# A Cupin Surface and the Three-Helix Binder Set Against It

## The problem the site poses

The target is a cupin from Paracoccaceae, a member of a large superfamily named for its barrel-shaped fold. The site is mostly greasy: proline, alanine, leucine, methionine and phenylalanine side chains form a broad hydrophobic surface. Around it lie acidic residues, an arginine and loops with exposed backbone. A binder must therefore bury oily side chains in the middle while satisfying charge and polarity at the edges.

All structures here are computer models, and the binding effects are estimates drawn from them; none has been tested at the bench.

Target sequence: MPKIVVTGHENGASVVAKSFDRPTGYFDTMPAFSAVLVWSTGETCSIPLTGDFDASARASVLPAAGEVNLMIVTYPPDRTPMPEGFDPAKFGAEMLSKLPGLAEKFEENGMHTTDTIDFGVILEGALVLKLDDEQTVALSAGDIVVQNGTRHGWSNPGDTPTTVAFTMVGARRA
Starting binder sequence: MKKKKKKKRKKKFKELKKKMKEFMETGDEEAADEAFKLIFELAQEDPDLRQEVMNKALILVKHA

The two are predicted to dock like this:
């Protein structure tokens, strides 16, 4: 199981502050889809590390200006069969509940725009970035995408799940 | 058979957009129920439309 290791300070010495298995945030309404906020610097973004991270305490998964958040998302293949008993209304509610702040930015076609600079690293699988004017970029494991607050969407036209680590920096839009 | 199914799905998609508009403009809950039904049908019938119609479900819930 991949790990997340968080370093810190104890009496001025470097230490491992926390070490845990990479979490998942699989949706009840779409069990093949996972999205989870893993870590945040907090708005002050200070060193040394103070306090503990609690995703449930946040009003939004998006970072405020100057804040840095780490999200990990697993995109199932677009052609993944619908779960038995799928309820579209419950899916919509789950998006708003598990991805507050981000879910509100989604347009009806799946494109979304956030006031963030995002560093997306493809950890596993392949994914297609969708931009305006039907532009697309094919990405595979090891590829990195840097989003500068751009309107975009994602597609997984392959036959395996794709996992991406997104480091999102809260930015000011001019 | 495939051509007929594809034309039927396009008609459903147009009806979905119409029912969403009716709900969002008037608050007609019957239109919302019909929109959710069409979303379910389209998501089951056409993998290529699945993500888009599911995003429409999110929009409807957000509006309600």
């Amino acid at each position: 199981m991949p790990k997340i290791v968080v370093t810190g300070h104890e009496n001025g010495a470097s230490v491992v502050a926390k070490s845990f298995d990479r979490p998942t945030g699989y949706f009840d309404t779409m069990p093949a889809f996972s999205a989870v906020l893993v870590w945040s610097t907090g708005e002050t973004c200070s060193i040394p590390l103070t306090g503990d991270f609690d995703a449930s305490a946040r009003a939004s998964v998006l970072p405020a200006a100057g804040e840095v958040n780490l999200m990990i998302v697993t995109y199932p293949p677009d052609r993944t069969p619908m779960p038995e008993g799928f309820d579209p209304a419950k899916f919509g509610a789950e998006m708003l509940s598990k991805l507050p702040g981000l879910a509100e930015k989604f347009e009806e076609n799946g494109m979304h725009t956030t006031d963030t600079i995002d560093f997306g690293v493809i950890l596993e699988g392949a994914l297609v970035l969708k931009l305006d004017d039907e532009q697309t970029v094919a990405l595979s494991a090891g590829d990195i995408v840097v989003q500068n607050g751009t309107r975009h969407g994602w597609s997984n036209p392959g036959d395996t799940p794709t996992t991406v680590a997104f480091t999102m920096v809260g930015a000011r839009r001019a | 058979m495939k051509k007929k199914k594809k034309k039927k799905r396009k008609k459903k998609f147009k009806e979905l957009k119409k029912k969403m508009k009716e709900f969002m403009e008037t608050g007609d809950e019957e239109a919302a129920d019909e929109a959710f039904k069409l979303i379910f049908e389209l998501a089951q019938e056409d993998p290529d439309l699945r993500q888009e119609v599911m995003n429409k479900a999110l929009i409807l819930v957000k509006h309600a």

The binder is a minibinder whose helices 2 and 3 carry most of the interface. On helix 2, F36, I39 and F40 met target P88, and A43 sat on target M82. On helix 3, M54, L58 and V61 covered the greasy surface, while D48 formed a salt bridge with target R79 and K56 formed one with target E108. This design was the first baseline.

## Helix 3, from the loops to the acidic edge

Trial 1 was I39V/R50Q/M54L, and its predicted consequence was that binding worsened, by a large margin. In the baseline, I39 touched target P88, the R50 side chain hydrogen-bonded to the backbone of target T80, and M54 reached target M30, M82, F86 and F91. The model gave no reliable placement for the three new side chains. Glutamine lacks arginine's charge and length, which may have mattered, but the trial cannot divide the loss among its substitutions. The baseline stayed.

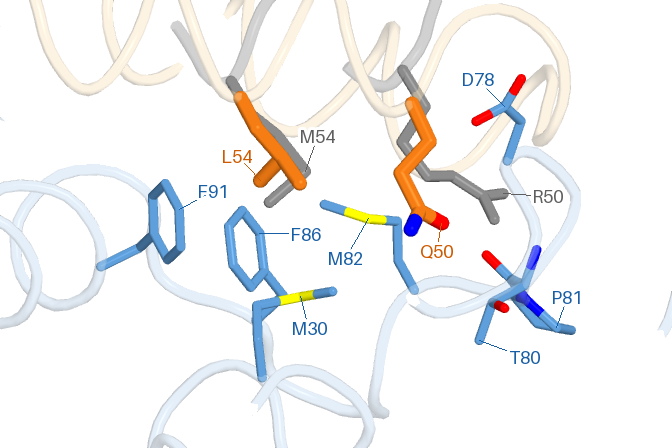
Close-up of R50Q and M54L near target residues M30, D78, T80, P81, M82, F86 and F91, with the old side chains gray, the new ones orange and the target's blue. In every panel, a dashed line is a polar contact in that particular model; the text counts only contacts that most of the models share.

Trial 2 was K56M, and the predicted binding call was a gain, a large one. K56 had paired its positive charge with target E108. M56 still lay against E108 without that salt bridge, and the binder's K17, on helix 1, now formed one with E108 instead. K62 lost its contact with target L96. With K17 supplying the charge, position 56 was perhaps free to be uncharged. K56M became part of the new baseline.

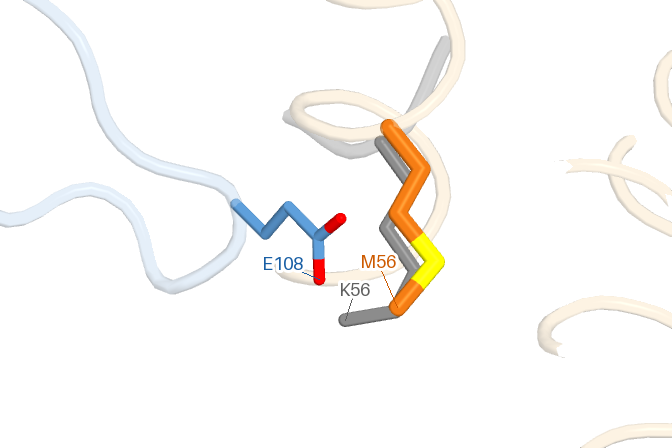
Close-up of K56M beside target residue E108.

## The greasy surface under positions 58 and 61

Trial 3 was F36W/I39V/L58W/V61D, and a binder edited this way was predicted to bind far less strongly. F36 had covered target P88 and A89, I39 had touched P88, L58 had reached G92, M95, L96, A103 and F106, and V61 had rested on A89, G92, A93 and L96. None of the replacements was placed with confidence. Aspartate's charge is a poor match for V61's hydrophobic neighbors, though with four changes at once no single culprit can be named. The baseline was unchanged.

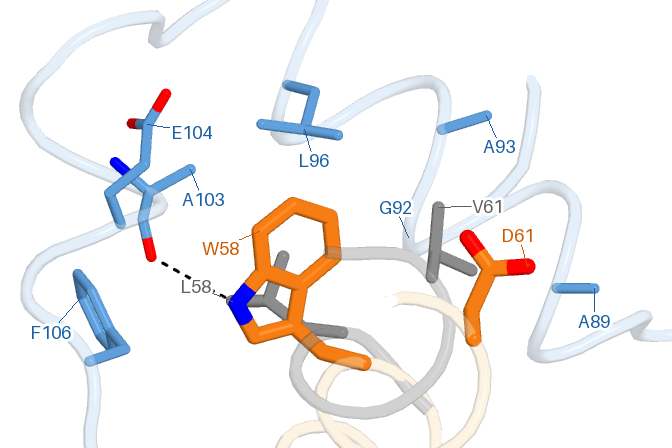
Close-up of L58W and V61D near target residues A89, G92, A93, L96, A103, E104 and F106.

Trial 4 was L58W alone. Relative to the baseline, the predicted affinity was lowered, again by a lot. The leucine's five target neighbors were those just listed, and the tryptophan's position was too uncertain to read. Tryptophan is much bulkier than leucine, so the likeliest inference is that this part of the surface had no room for it. The substitution was dropped.

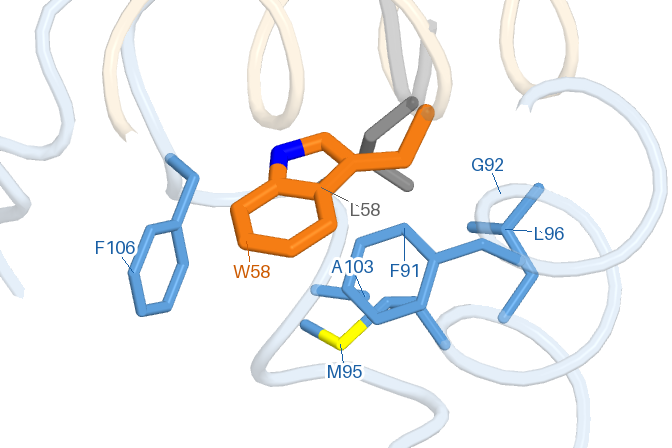
Close-up of L58W among target residues F91, G92, M95, L96, A103 and F106.

## Helix 2 over P88, and its neighbors

Trial 5 was F36Y, and the predicted association with the target was on par with the baseline. Y36 kept both of the phenylalanine's contacts, target P88 and A89, and K62 again touched target L96. Tyrosine preserves the aromatic ring and adds only a hydroxyl, which probably explains the small effect. With no gain to carry forward, F36 remained.

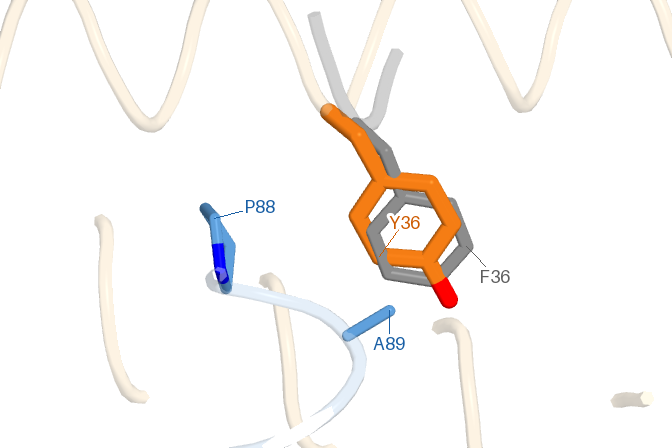
Close-up of F36Y against target residues P88 and A89.

Trial 6 was I39M/M54F/A57W/L58Y, and its predicted consequence was much worse binding. The baseline side chains at 39 and 57 both met target P88, M54 sat among M30, M82, F86 and F91, and L58 occupied its usual greasy surroundings. The model was unsure where any of the four new side chains went. Three of them are bulkier than what they replaced, so crowding is plausible, but the trial does not show which change was responsible. The baseline held.

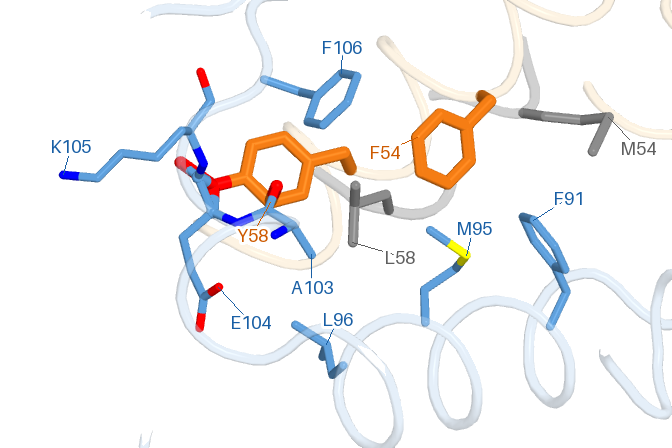
Close-up of L58Y and M54F near target residues F91, M95, L96, A103, E104, K105 and F106.

Trial 7 was I39D, and the predicted call was a loss, a large one. The isoleucine had rested against target P88; the aspartate had no dependable placement. A negative charge next to a nonpolar proline forfeits hydrophobic contact, a likely reason for the drop. I39 was retained.

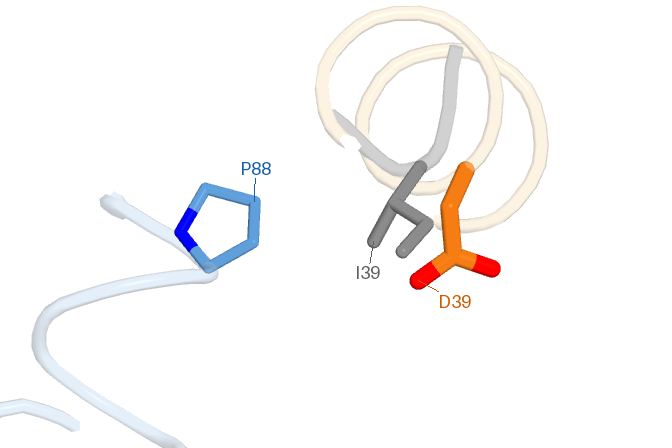
Close-up of I39D at target residue P88, with the variant laid onto the earlier design's pose.

Trial 8 was Q44F, and a binder with this change was predicted to bind about as strongly as before. Q44 had touched target M82; F44 touched M82 and also F86. The contacts do not explain why the added aromatic contact brought no predicted benefit. Q44 stayed in the baseline.

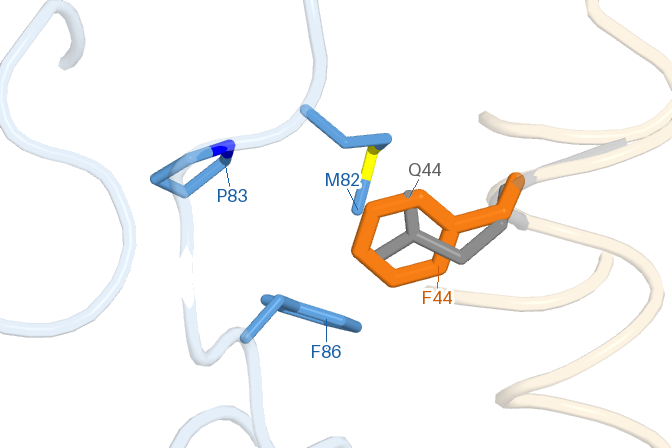
Close-up of Q44F near target residues M82, P83 and F86.

Trial 9 was F40L/M54V/L58A. Relative to the baseline, the predicted affinity was greatly lowered. F40 had contacted target F86 and P88, while M54 and L58 had covered much of the greasy surface; the model could not settle the replacements. All three are smaller, so lost hydrophobic contact is a reasonable inference, though the shares are unknown. None was adopted.

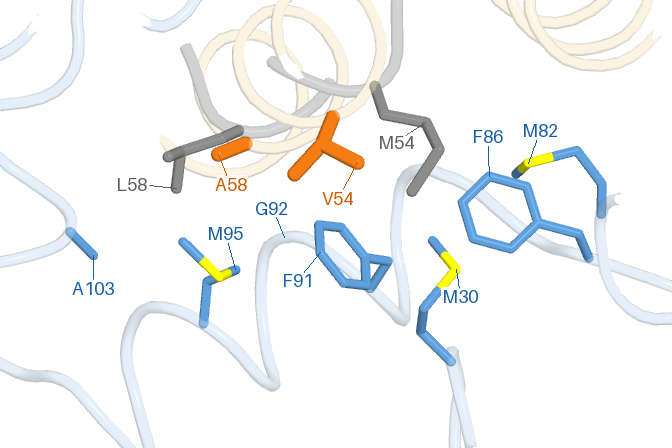
Close-up of M54V and L58A near target residues M30, M82, F86, F91, G92, M95 and A103.

Trial 10 was I39V, and the association was predicted to be strongly disfavored relative to the baseline. V39 still met target P88, and K62 even regained L96, so the listed contacts do not account for the size of the loss. Valine is slightly smaller than isoleucine, which may leave P88 less well covered. The same substitution was present in trials 1 and 3, and could have driven much of their losses. I39 stayed.

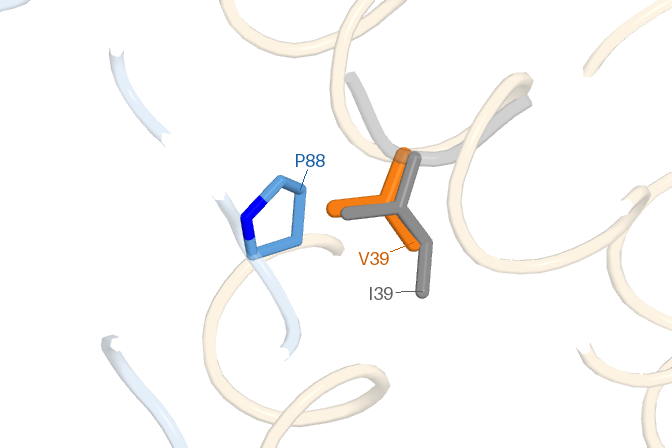
Close-up of I39V at target residue P88.

## The acidic rim and the P88 contact

Trial 11 was M20A/Q44R/E52D/I59V, and its predicted consequence was far worse binding. M20 and E52 had made only light contact around target E108, with E52 also near N109; Q44 had touched M82, and I59 had lain against E108. No new side chain was placed reliably. Arginine brings charge to greasy M82, a possible mismatch, but the effects cannot be separated. The baseline was kept.

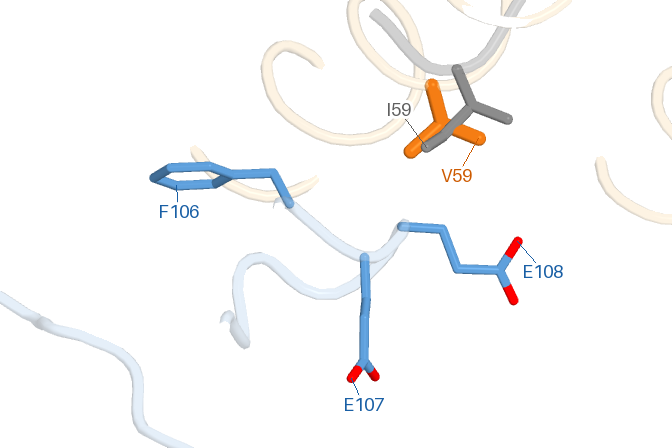
Close-up of I59V near target residues F106, E107 and E108.

Trial 12 was I39F, and the predicted call was another large loss. Isoleucine's contact with target P88 gave way to a phenylalanine of uncertain placement. The ring is bulkier, and it may simply not fit. The substitution was set aside.

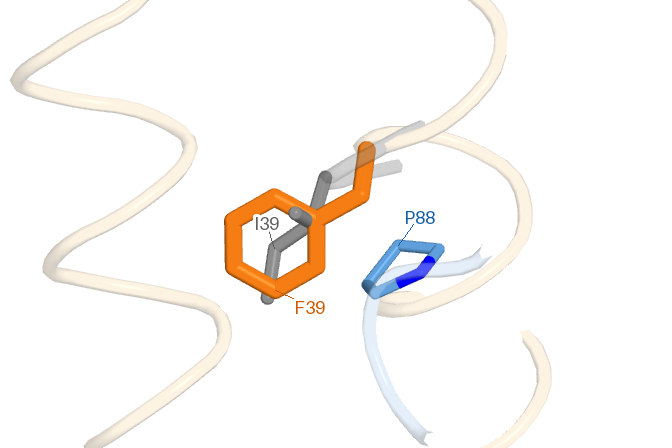
Close-up of I39F at target residue P88.

Trial 13 was K17Q/F36L/I39V, and this binder was predicted to bind far less strongly. Q17 made no lasting contact in place of K17's salt bridge with target E108. L36 kept P88 and A89, and V39 kept P88. Because I39V alone had already produced a large predicted loss, the costs of K17Q and F36L remain unknown. The baseline did not move.

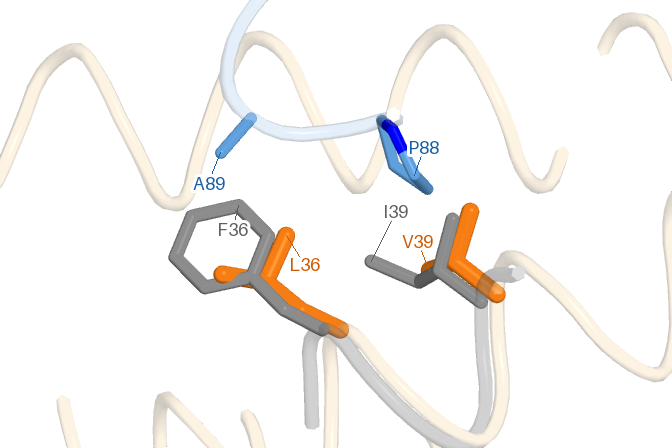
Close-up of F36L and I39V against target residues P88 and A89.

## The center of helix 3 and the flank of helix 2

Trial 14 was L58I. Relative to the baseline, the predicted affinity was raised, a clear but not large gain. I58 kept target M95, L96 and A103, gave up G92 and F106, and picked up F91; K62 touched L96 again. Isoleucine is as greasy and as large as leucine, which fits its being tolerated, but the contacts do not explain the improvement. L58I entered the baseline.

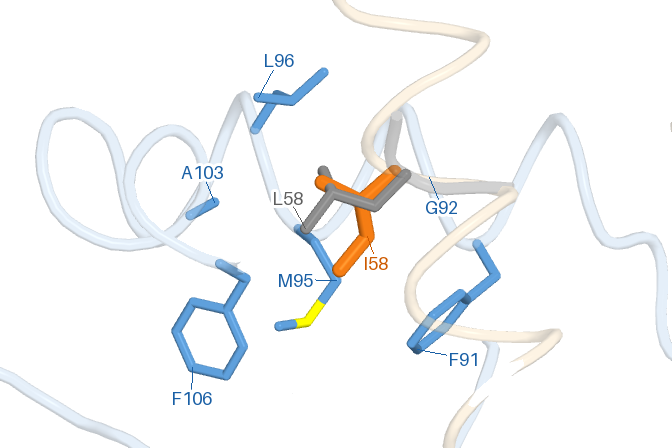
Close-up of L58I among target residues F91, G92, M95, L96, A103 and F106.

Trial 15 was M54F/N55A/V61M, and the association was predicted to be favored over the baseline, again plainly. F54 kept all four of M54's neighbors: target M30, M82, F86 and F91. A55 moved from E108 to F106, and M61 kept A89, G92 and A93 but not L96. Elsewhere, R50 gained a hydrogen bond to the backbone of D78, M20 met E108, and E52 no longer sat close to that like charge, while K17 lost its salt bridge. An aromatic ring suits the greasy setting at 54, but the gain belongs to the set. All three were carried forward.

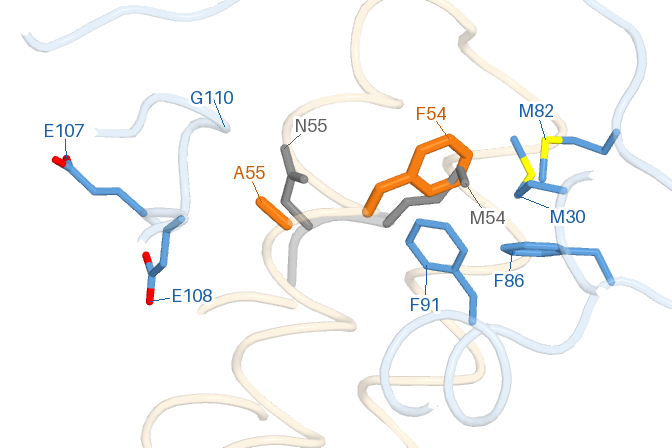
Close-up of M54F and N55A near target residues M30, M82, F86, F91, E107, E108 and G110.

Trial 16 was R9V/F40A/Q44F/E52S, and its predicted consequence was improved binding, by a plain margin. Position 9 had no steady target contact before or after. A40 kept target P88 but lost F86, F44 stayed on M82, and S52 made only light contact with E108 and N109. Removing E52's negative charge near acidic E108 may have helped, though the trial does not isolate it. All four joined the baseline.

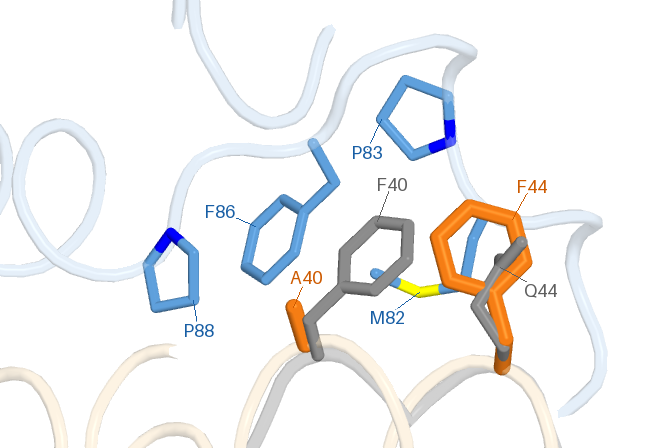
Close-up of F40A and Q44F near target residues M82, P83, F86 and P88.

The last baseline was the best design overall, predicted to bind far better than the starting one. It combines R9V, F40A, Q44F, E52S, M54F, N55A, K56M, L58I and V61M.

Final binder sequence: MKKKKKKKVKKKFKELKKKMKEFMETGDEEAADEAFKLIAELAFEDPDLRQSVFAMAIILMKHA

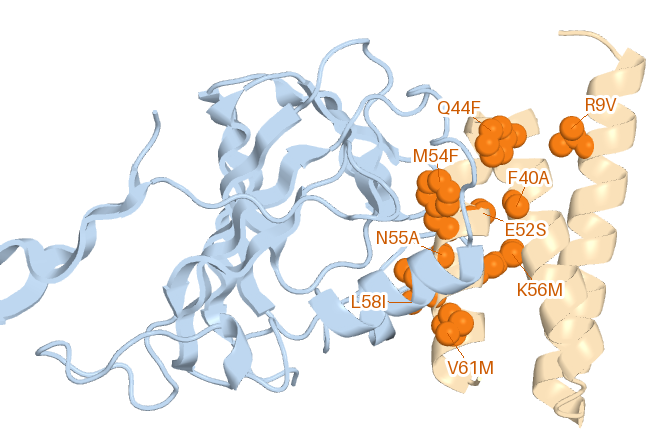
The whole final complex, with the target pale blue, the binder pale orange and the side chains that differ from the start as orange spheres.

## What this target wants from a binder

The predictions favor a hydrophobic center on helix 3 with closely matched sizes. Position 58 wants a leucine-sized aliphatic side chain, with isoleucine preferred; tryptophan alone was costly, and tyrosine and alanine appeared only in losing sets. Position 54 suits methionine or phenylalanine, although phenylalanine was seen in one losing set as well as the winning one. Methionine at 61 is supported only as part of a set.

On helix 2, position 39 is the strictest. Isoleucine against target P88 is favored, and valine, phenylalanine and aspartate each brought a large predicted loss on their own. Position 36 accepts phenylalanine or tyrosine. Phenylalanine at 44 was neutral alone, and alanine at 40 was accepted within a winning set.

Near target E108, methionine at 56 is clearly favored over lysine. A lysine at 17 can pair with that acid, but the pairing seems dispensable, since predicted binding improved in a set where it was lost. Avoiding extra negative charge there is sensible, though not separately tested.

At the other edge, the best design retains R50's side-chain hydrogen bonds to loop backbone, D48's salt bridge with target R79 and Q51's hydrogen bond to the backbone of W154. Positions 48 and 51 were never varied, so their importance is inferred from contacts alone. The predictions advise most strongly against changing I39 or putting tryptophan at 58.